# Reading a nanobody interface on a bacterial AAA domain-containing protein

An asparagine stands out on one helix of the target, a bacterial AAA domain-containing protein: a polar side chain surrounded by leucine, alanine and aromatic rings. The designs below are ranked variants of a 124-residue nanobody modelled against this helix and the loops beside it. None was made or tested, so every structure and every effect on binding is a prediction.

Target sequence: MKRKIYKELIKWKRESAGHTAILIDGARRVGKSYIAEEFAKKEYRSYILIDFNRVNEEIKDLFTNYLQDLDMLFLYLANFYNVKLYERETLLIFDEVQLCPKARAAIKYLVADGRYDYLETGSLMSIKKNVEDIVIPSEERHLKMYPLDFEEFLWALGNETLMEFIKNVFRIRKLWGRHYIGKRWIISGSILS

Starting binder: EVQLVESGGGVVQPGRSLRLSCAASGFTFKDYFMHWVRQAPGKGLEWIGNIFPGGYTRYNPSLKSLVTISRDDSTNTLYLQMNSLRAEDTAIYYCARLLSIADRKGVDFTIDYWGKGTLVTVSS

Numbering runs sequentially along each chain and follows no antibody scheme. The asparagine is target Asn79, and all three of the binder's recognition loops, CDR1, CDR2 and CDR3, reach it. Each design is compared with the baseline, the best design so far, and its mutations carry forward only if it ranks higher.

## The CDR3 loop and the aromatic residues beside it

True or false: Arg104Lys weakens binding? In CDR3, binder Arg104 forms salt bridges with target Glu87 and Asp113, hydrogen-bonds to the Asp113 backbone and lies against the like-charged Arg115.

False; predicted binding barely shifts, and the baseline stays. Lysine keeps only the packing against Arg115. Reduced repulsion from that residue may offset the lost polar bonds.

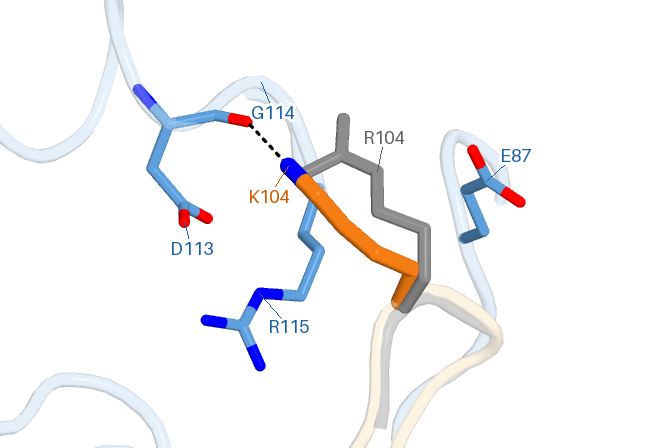
Arg104Lys, with the old side chain in gray, the new one in orange and target Glu87, Asp113 and Arg115 in blue. Dashes in these pictures mark polar contacts in a single prediction; a bond that most other predictions lack is treated as absent in the text.

Is Phe52Leu/Lys105Ser/Val107Thr a gain, a loss or a wash? Binder Phe52 rests on target Tyr76, Asn79 and Phe80, and Lys105 pairs backbones with target Glu87. Binder Val107 nestles among target Phe74, Leu75, Ala78 and Leu85, pairing backbones with the last.

A predicted loss, with no reliable placement of the binder. Removing a ring or putting a hydroxyl among nonpolar residues could be costly, but the effects cannot be separated.

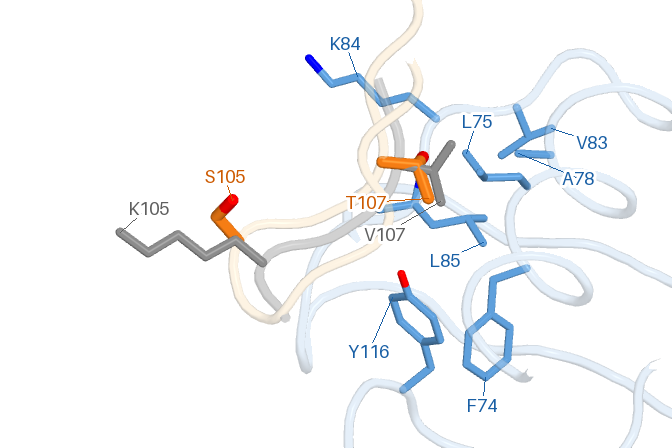
Val107Thr and Lys105Ser, with target Phe74, Leu75, Ala78 and Leu85.

Is Phe33His/Ile101Trp/Val107Trp bad news for binding? Binder Phe33, in CDR1, touches target Asn79, while in CDR3 Ile101 grazes target Leu75 and Val107 occupies its hydrophobic patch.

Yes, predicted binding suffers badly. The new contacts are uncertain, though two bulky tryptophans may be more than this loop can accommodate.

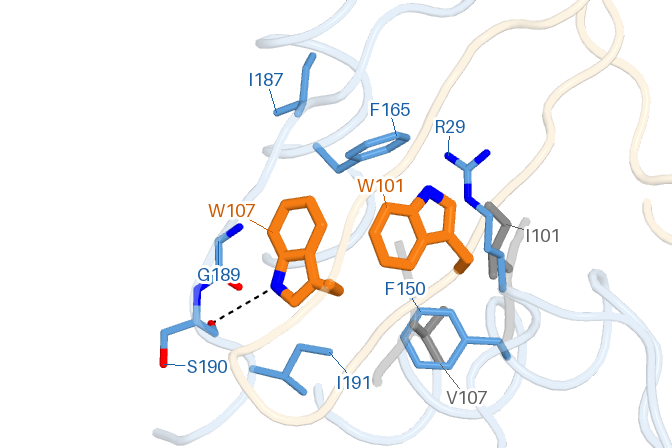
Val107Trp and Ile101Trp, with the old binder overlaid on the new pose near target Phe150, Phe165 and Ile187.

Does Phe33Tyr improve binding? It adds just a hydroxyl to the binder ring that meets target Asn79.

No, it is a large predicted regression, and the binder has no dependable position. The ring may sit where there is neither room nor a partner for a hydroxyl.

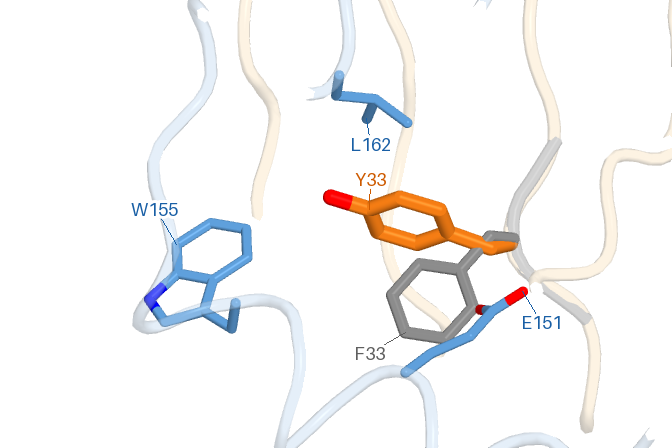
Phe33Tyr, with the old binder overlaid on the new pose near target Glu151, Trp155 and Leu162.

True or false: Lys105His boosts affinity? Binder Lys105 holds target Glu87 through a hydrogen bond between their backbones.

True, predicted affinity rises, and this design becomes the baseline. Histidine keeps the backbone bond and adds another hydrogen bond to Glu87, which may explain the gain. There are costs elsewhere: binder Arg104 loses its salt bridge to target Glu87 and its packing against Arg115, and binder Phe109 loses touch with target Asn79.

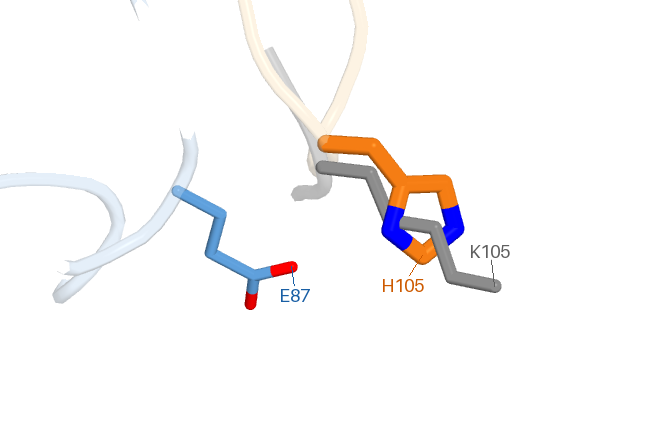
Lys105His beside target Glu87.

## The hydrophobic patch and its charged rim

Does Tyr56Arg/Gly106Ser/Val107Leu help or hurt? Binder Tyr56, in CDR2, hydrogen-bonds to target Asn56 and leans on Glu58 and Phe80. Binder Gly106 skims target Leu85, Tyr86, Glu87 and Tyr116, and its neighbour Val107 sits in the hydrophobic patch.

It hurts predicted binding greatly and leaves the interface unresolved. The lost ring, a less flexible loop or crowding by the longer leucine could each contribute.

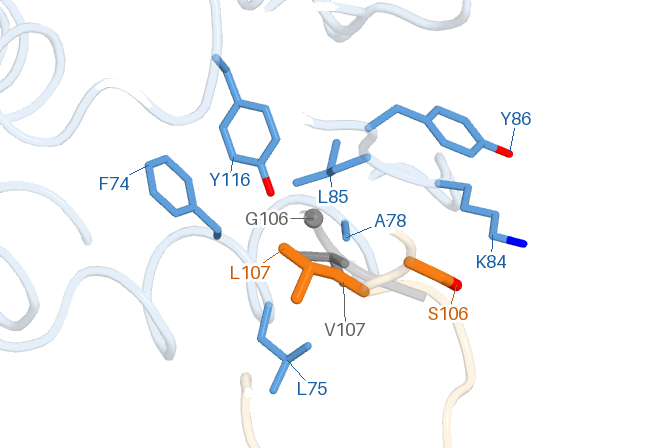
Val107Leu and Gly106Ser, with target Phe74, Leu75, Leu85 and Tyr86.

True or false: Asp103Tyr makes a weaker binder? In this baseline, binder Asp103 has a backbone hydrogen bond to target Arg115.

True, it is predicted to be far weaker, with no trustworthy pose. A backbone bond does not by itself explain this, but the aspartate's charge may be useful near the target's arginine.

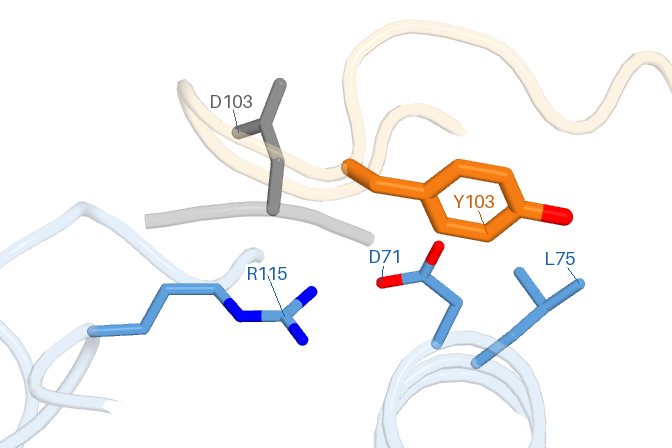
Asp103Tyr, with the old binder overlaid on the new pose near target Asp71, Leu75 and Arg115.

Gain, loss or wash for Val107Phe? The binder's valine contacts target Phe74, Leu75, Ala78 and Leu85, and phenylalanine is also nonpolar.

A large predicted loss. No firm contacts can be assigned, but this single mutation suggests that the patch has limited room. A ring might also pry apart the backbone pairing with target Leu85.

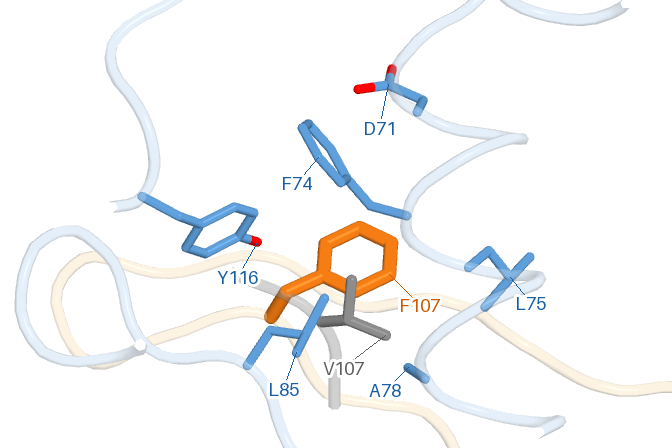
Val107Phe among target Phe74, Leu75, Ala78 and Leu85.

## The helix face and its flanks

Is Arg58Tyr/Ser100Val/Phe109Leu bad news? Binder Arg58 lies against target Phe80 and hydrogen-bonds to its backbone. Binder Ser100 touches target Leu75 and hydrogen-bonds to Asn79, while binder Phe109 covers target Ala78, Asn82, Val83 and Lys84.

Yes, modelled binding falls steeply, and the arrangement of the chains is uncertain. Valine cannot make serine's side-chain hydrogen bond, and tyrosine may replace arginine poorly at the helix end, though neither is isolated here.

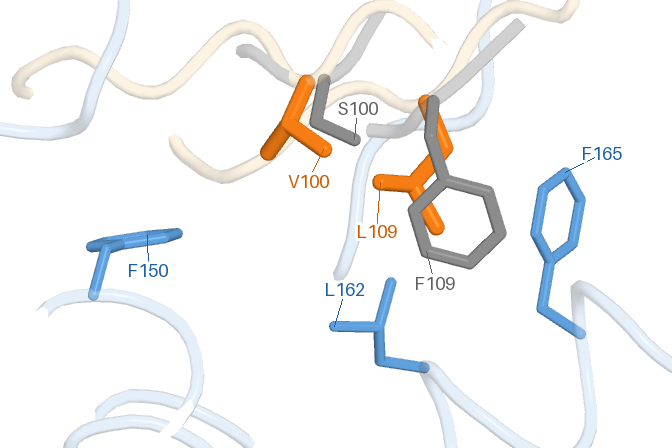
Phe109Leu and Ser100Val, with the old binder overlaid on the new pose near target Phe150, Leu162 and Phe165.

Is Arg58Tyr/Asp103Ile/Phe109Trp an improvement? Binder Arg58 and Asp103 bond to target Phe80 and Arg115 respectively, and binder Phe109 sits where the target helix gives way to a loop.

No, it is a severe predicted regression, without a credible docking position. Two charges disappear and a ring grows, so either electrostatics or fit could be responsible.

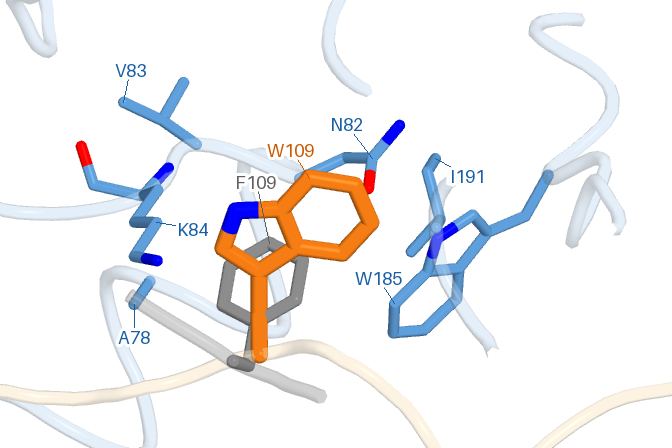
Phe109Trp, with the old binder overlaid on the new pose near target Ala78, Asn82, Val83 and Lys84.

True or false: Pro53Val/Tyr56Phe/Ser100Leu raises affinity? Binder Pro53 brushes target Tyr76. Binder Tyr56 and Ser100, besides packing, hydrogen-bond to target Asn56 and Asn79 respectively.

False; predicted affinity drops sharply, and no clear interface emerges. The design removes two hydroxyls and a proline's backbone restraint, any of which might matter.

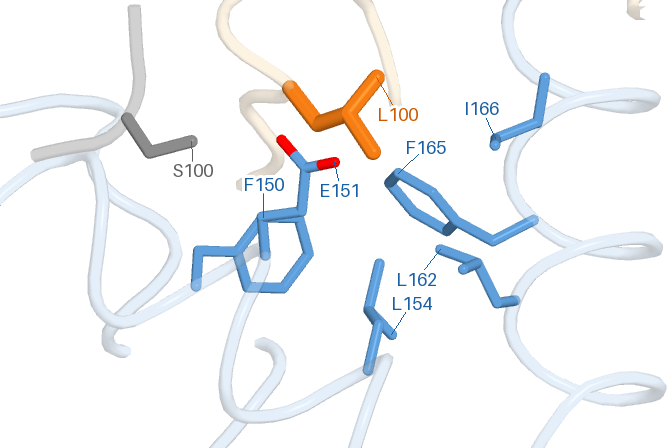
Ser100Leu, with the old binder overlaid on the new pose near target Phe150, Leu154 and Leu162.

Does Phe33Tyr/Asp103Trp/Phe109Asp help or hurt? Binder Phe33 now rests on target Leu75, Tyr76 and Asn79. Binder Asp103 bonds to target Arg115, and binder Phe109 covers target Ala78 and Asn82 through Lys84.

It hurts heavily in the prediction, and the new contacts are unknown. Phe33Tyr already fares badly alone, and a charge beside target Ala78 and Val83 may add a penalty.

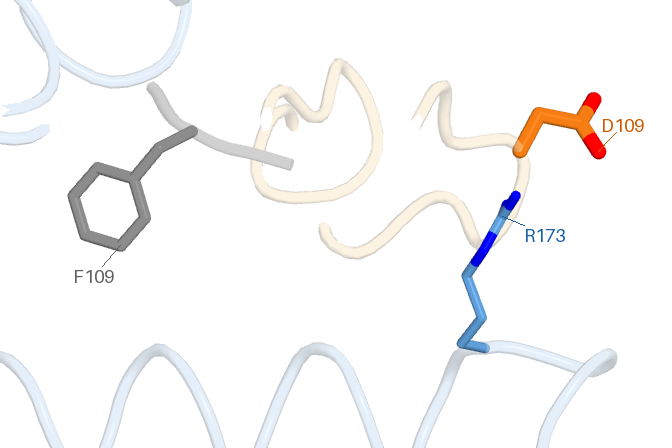
Phe109Asp, with the old binder overlaid on the new pose near target Arg173.

True or false: Arg58Lys/Ser100Leu/Asp103Ser weakens binding? The three original binder residues hydrogen-bond to target Phe80, Asn79 and Arg115, in that order.

True, binding is expected to be much weaker, and the pose is doubtful. Every design that enlarges Ser100 has fared poorly, which suggests tight space, but each carries other mutations too.

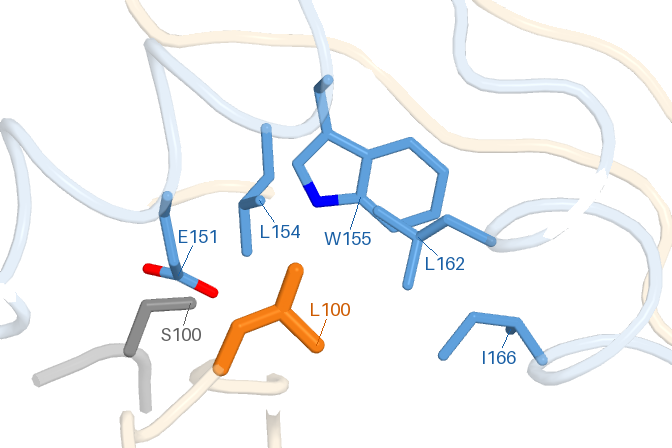
Ser100Leu, with the old binder overlaid on the new pose near target Leu154, Trp155 and Leu162.

Is Pro53Val alone a gain, a loss or a wash? This CDR2 proline makes only glancing contact with target Tyr76.

A large predicted loss, with no settled placement. So slight a contact does not explain it; proline may instead shape the loop that presents binder Phe52. This mutation could be enough to account for the Pro53Val/Tyr56Phe/Ser100Leu result.

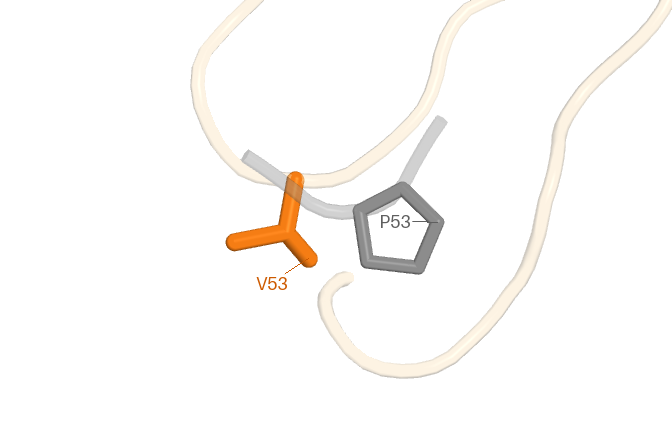
Pro53Val, with the old binder overlaid on the new pose and no target residue close enough to draw.

## Where the helix meets the adjoining loop

Is His105Tyr bad news for binding? Binder His105 holds target Glu87 through both backbone pairing and a further hydrogen bond.

Yes, computed binding suffers greatly, and the binder cannot be placed with confidence. Since both lysine and histidine are accommodated, tyrosine's larger rigid ring may be the difficulty.

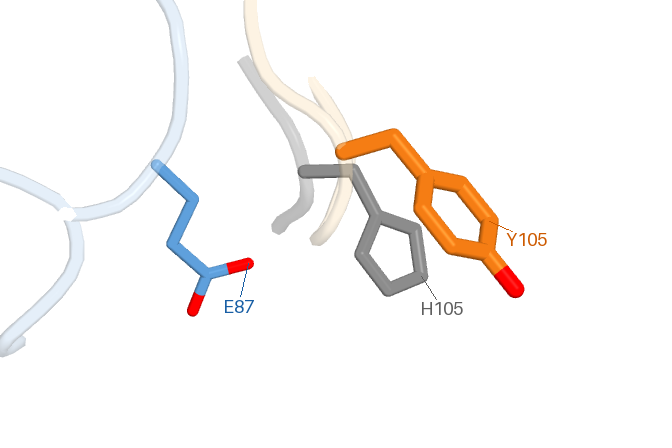
His105Tyr beside target Glu87.

Does Phe33Thr/Pro53Leu/Ala102Leu improve on the baseline? Binder Phe33 meets target Leu75, Tyr76 and Asn79, binder Pro53 grazes Tyr76, and binder Ala102 tucks against target Asp71 and Leu75.

No, predicted binding is far worse, and the contacts cannot be read reliably. Losing the proline is a plausible cause, although the missing ring and the added bulk at position 102 may contribute.

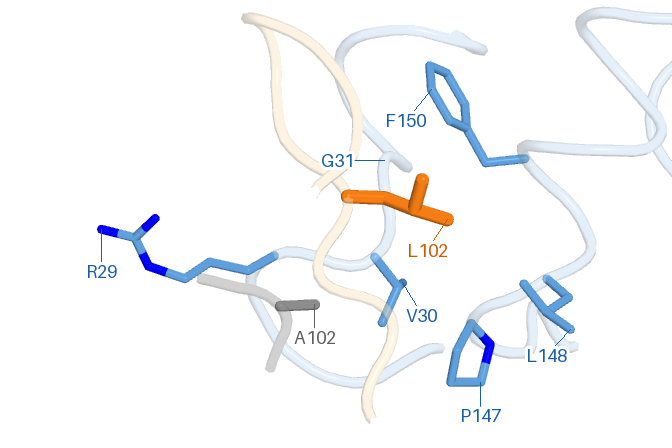
Ala102Leu, with the old binder overlaid on the new pose near target Arg29, Pro147 and Phe150.

True or false: Leu98Gln/Gly106Leu/Phe109Leu boosts affinity? In CDR3, Leu98 only just reaches target Asn79, and Gly106 skims the target loop around Tyr86. Binder Phe109 lies on target Ala78, Asn82, Val83 and Lys84.

True, predicted affinity goes up, and all three mutations join His105 in the baseline. Binder Gln98 hydrogen-bonds to target Asn79, Leu106 packs against target Tyr86, and Leu109 contacts target Ala78, Asn79, Asn82 and Val83. Binder Arg104 regains its salt bridge to Glu87 and its contact with Arg115. Meanwhile, binder Ser100 and Asp103 lose their hydrogen bonds to the target, and Val107 loses touch with target Phe74. Pairing two amides and covering an aromatic ring may outweigh these losses, but no single mutation can be credited.

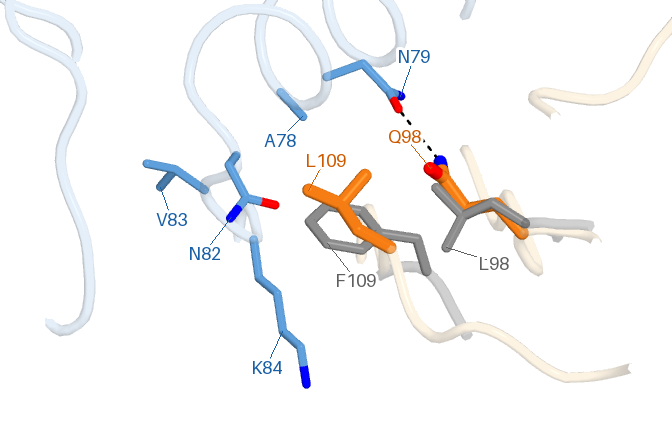
Phe109Leu and Leu98Gln, with target Ala78, Asn79, Asn82, Val83 and Lys84.

Does Tyr56Met/His105Lys/Leu109Phe help or hurt? In this baseline, binder Tyr56 rests on target Glu58 and Phe80, and His105 has only its backbone bond to target Glu87. Binder Leu109 touches target Ala78, Asn79, Asn82 and Val83.

It helps predicted binding, and these mutations are kept. The pose shifts: binder Met56 touches target Glu58, Lys105 keeps the backbone bond, and Phe109 meets target Ala78, Asn79 and Asn82. Binder Val107 recovers its contact with target Phe74. The mutated residues gain no partners, so their contacts do not explain the result; better overall seating may.

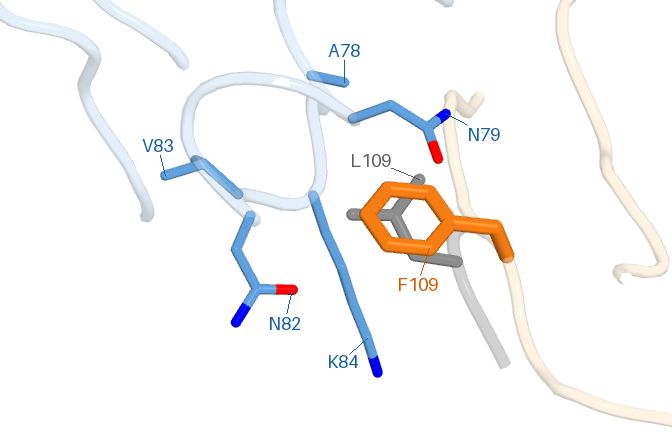
Leu109Phe, with target Ala78, Asn79, Asn82, Val83 and Lys84.

## The whole interface

That last design is the best overall, with a confidently modelled interface and far better predicted binding than the start. Positions 105 and 109 have returned to their starting residues, leaving Tyr56Met/Leu98Gln/Gly106Leu as the net change.

Final binder: EVQLVESGGGVVQPGRSLRLSCAASGFTFKDYFMHWVRQAPGKGLEWIGNIFPGGMTRYNPSLKSLVTISRDDSTNTLYLQMNSLRAEDTAIYYCARQLSIADRKLVDFTIDYWGKGTLVTVSS

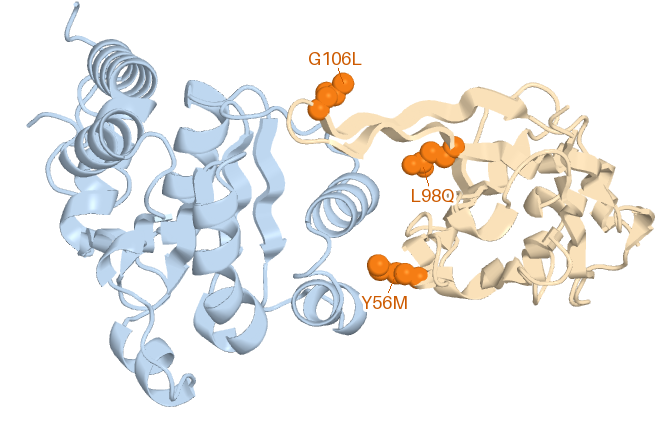
The final complex, with the target in pale blue, the binder in pale orange and the side chains that differ from the start as orange spheres.

On the helix, the predictions favor surrounding target Asn79 with phenylalanines at binder positions 33, 52 and 109 and offering it a polar partner, Gln98. Leucine at 109 also appears in an improved design. Binder Arg58 bonds to the backbone at the helix end, Met56 rests on target Glu58, and the small Ser100 and Ala102 fit against target Leu75.

Along the target's loops, they favor backbone pairing from binder positions 105 and 107, with lysine or histidine at 105 and a compact valine at 107. Binder Leu106 covers target Tyr86. Complementary charges line the rim, where binder Arg104 meets target Glu87 and Asp113 and binder Asp108 meets target Lys84, although lysine at 104 does about as well in the starting design.

The clearest changes to avoid are those predicted to be very costly on their own: Phe33Tyr, Pro53Val, Asp103Tyr, His105Tyr and Val107Phe. Enlarging positions 100 or 102 and replacing Arg58 also look unfavorable, but that evidence comes only from combined mutations.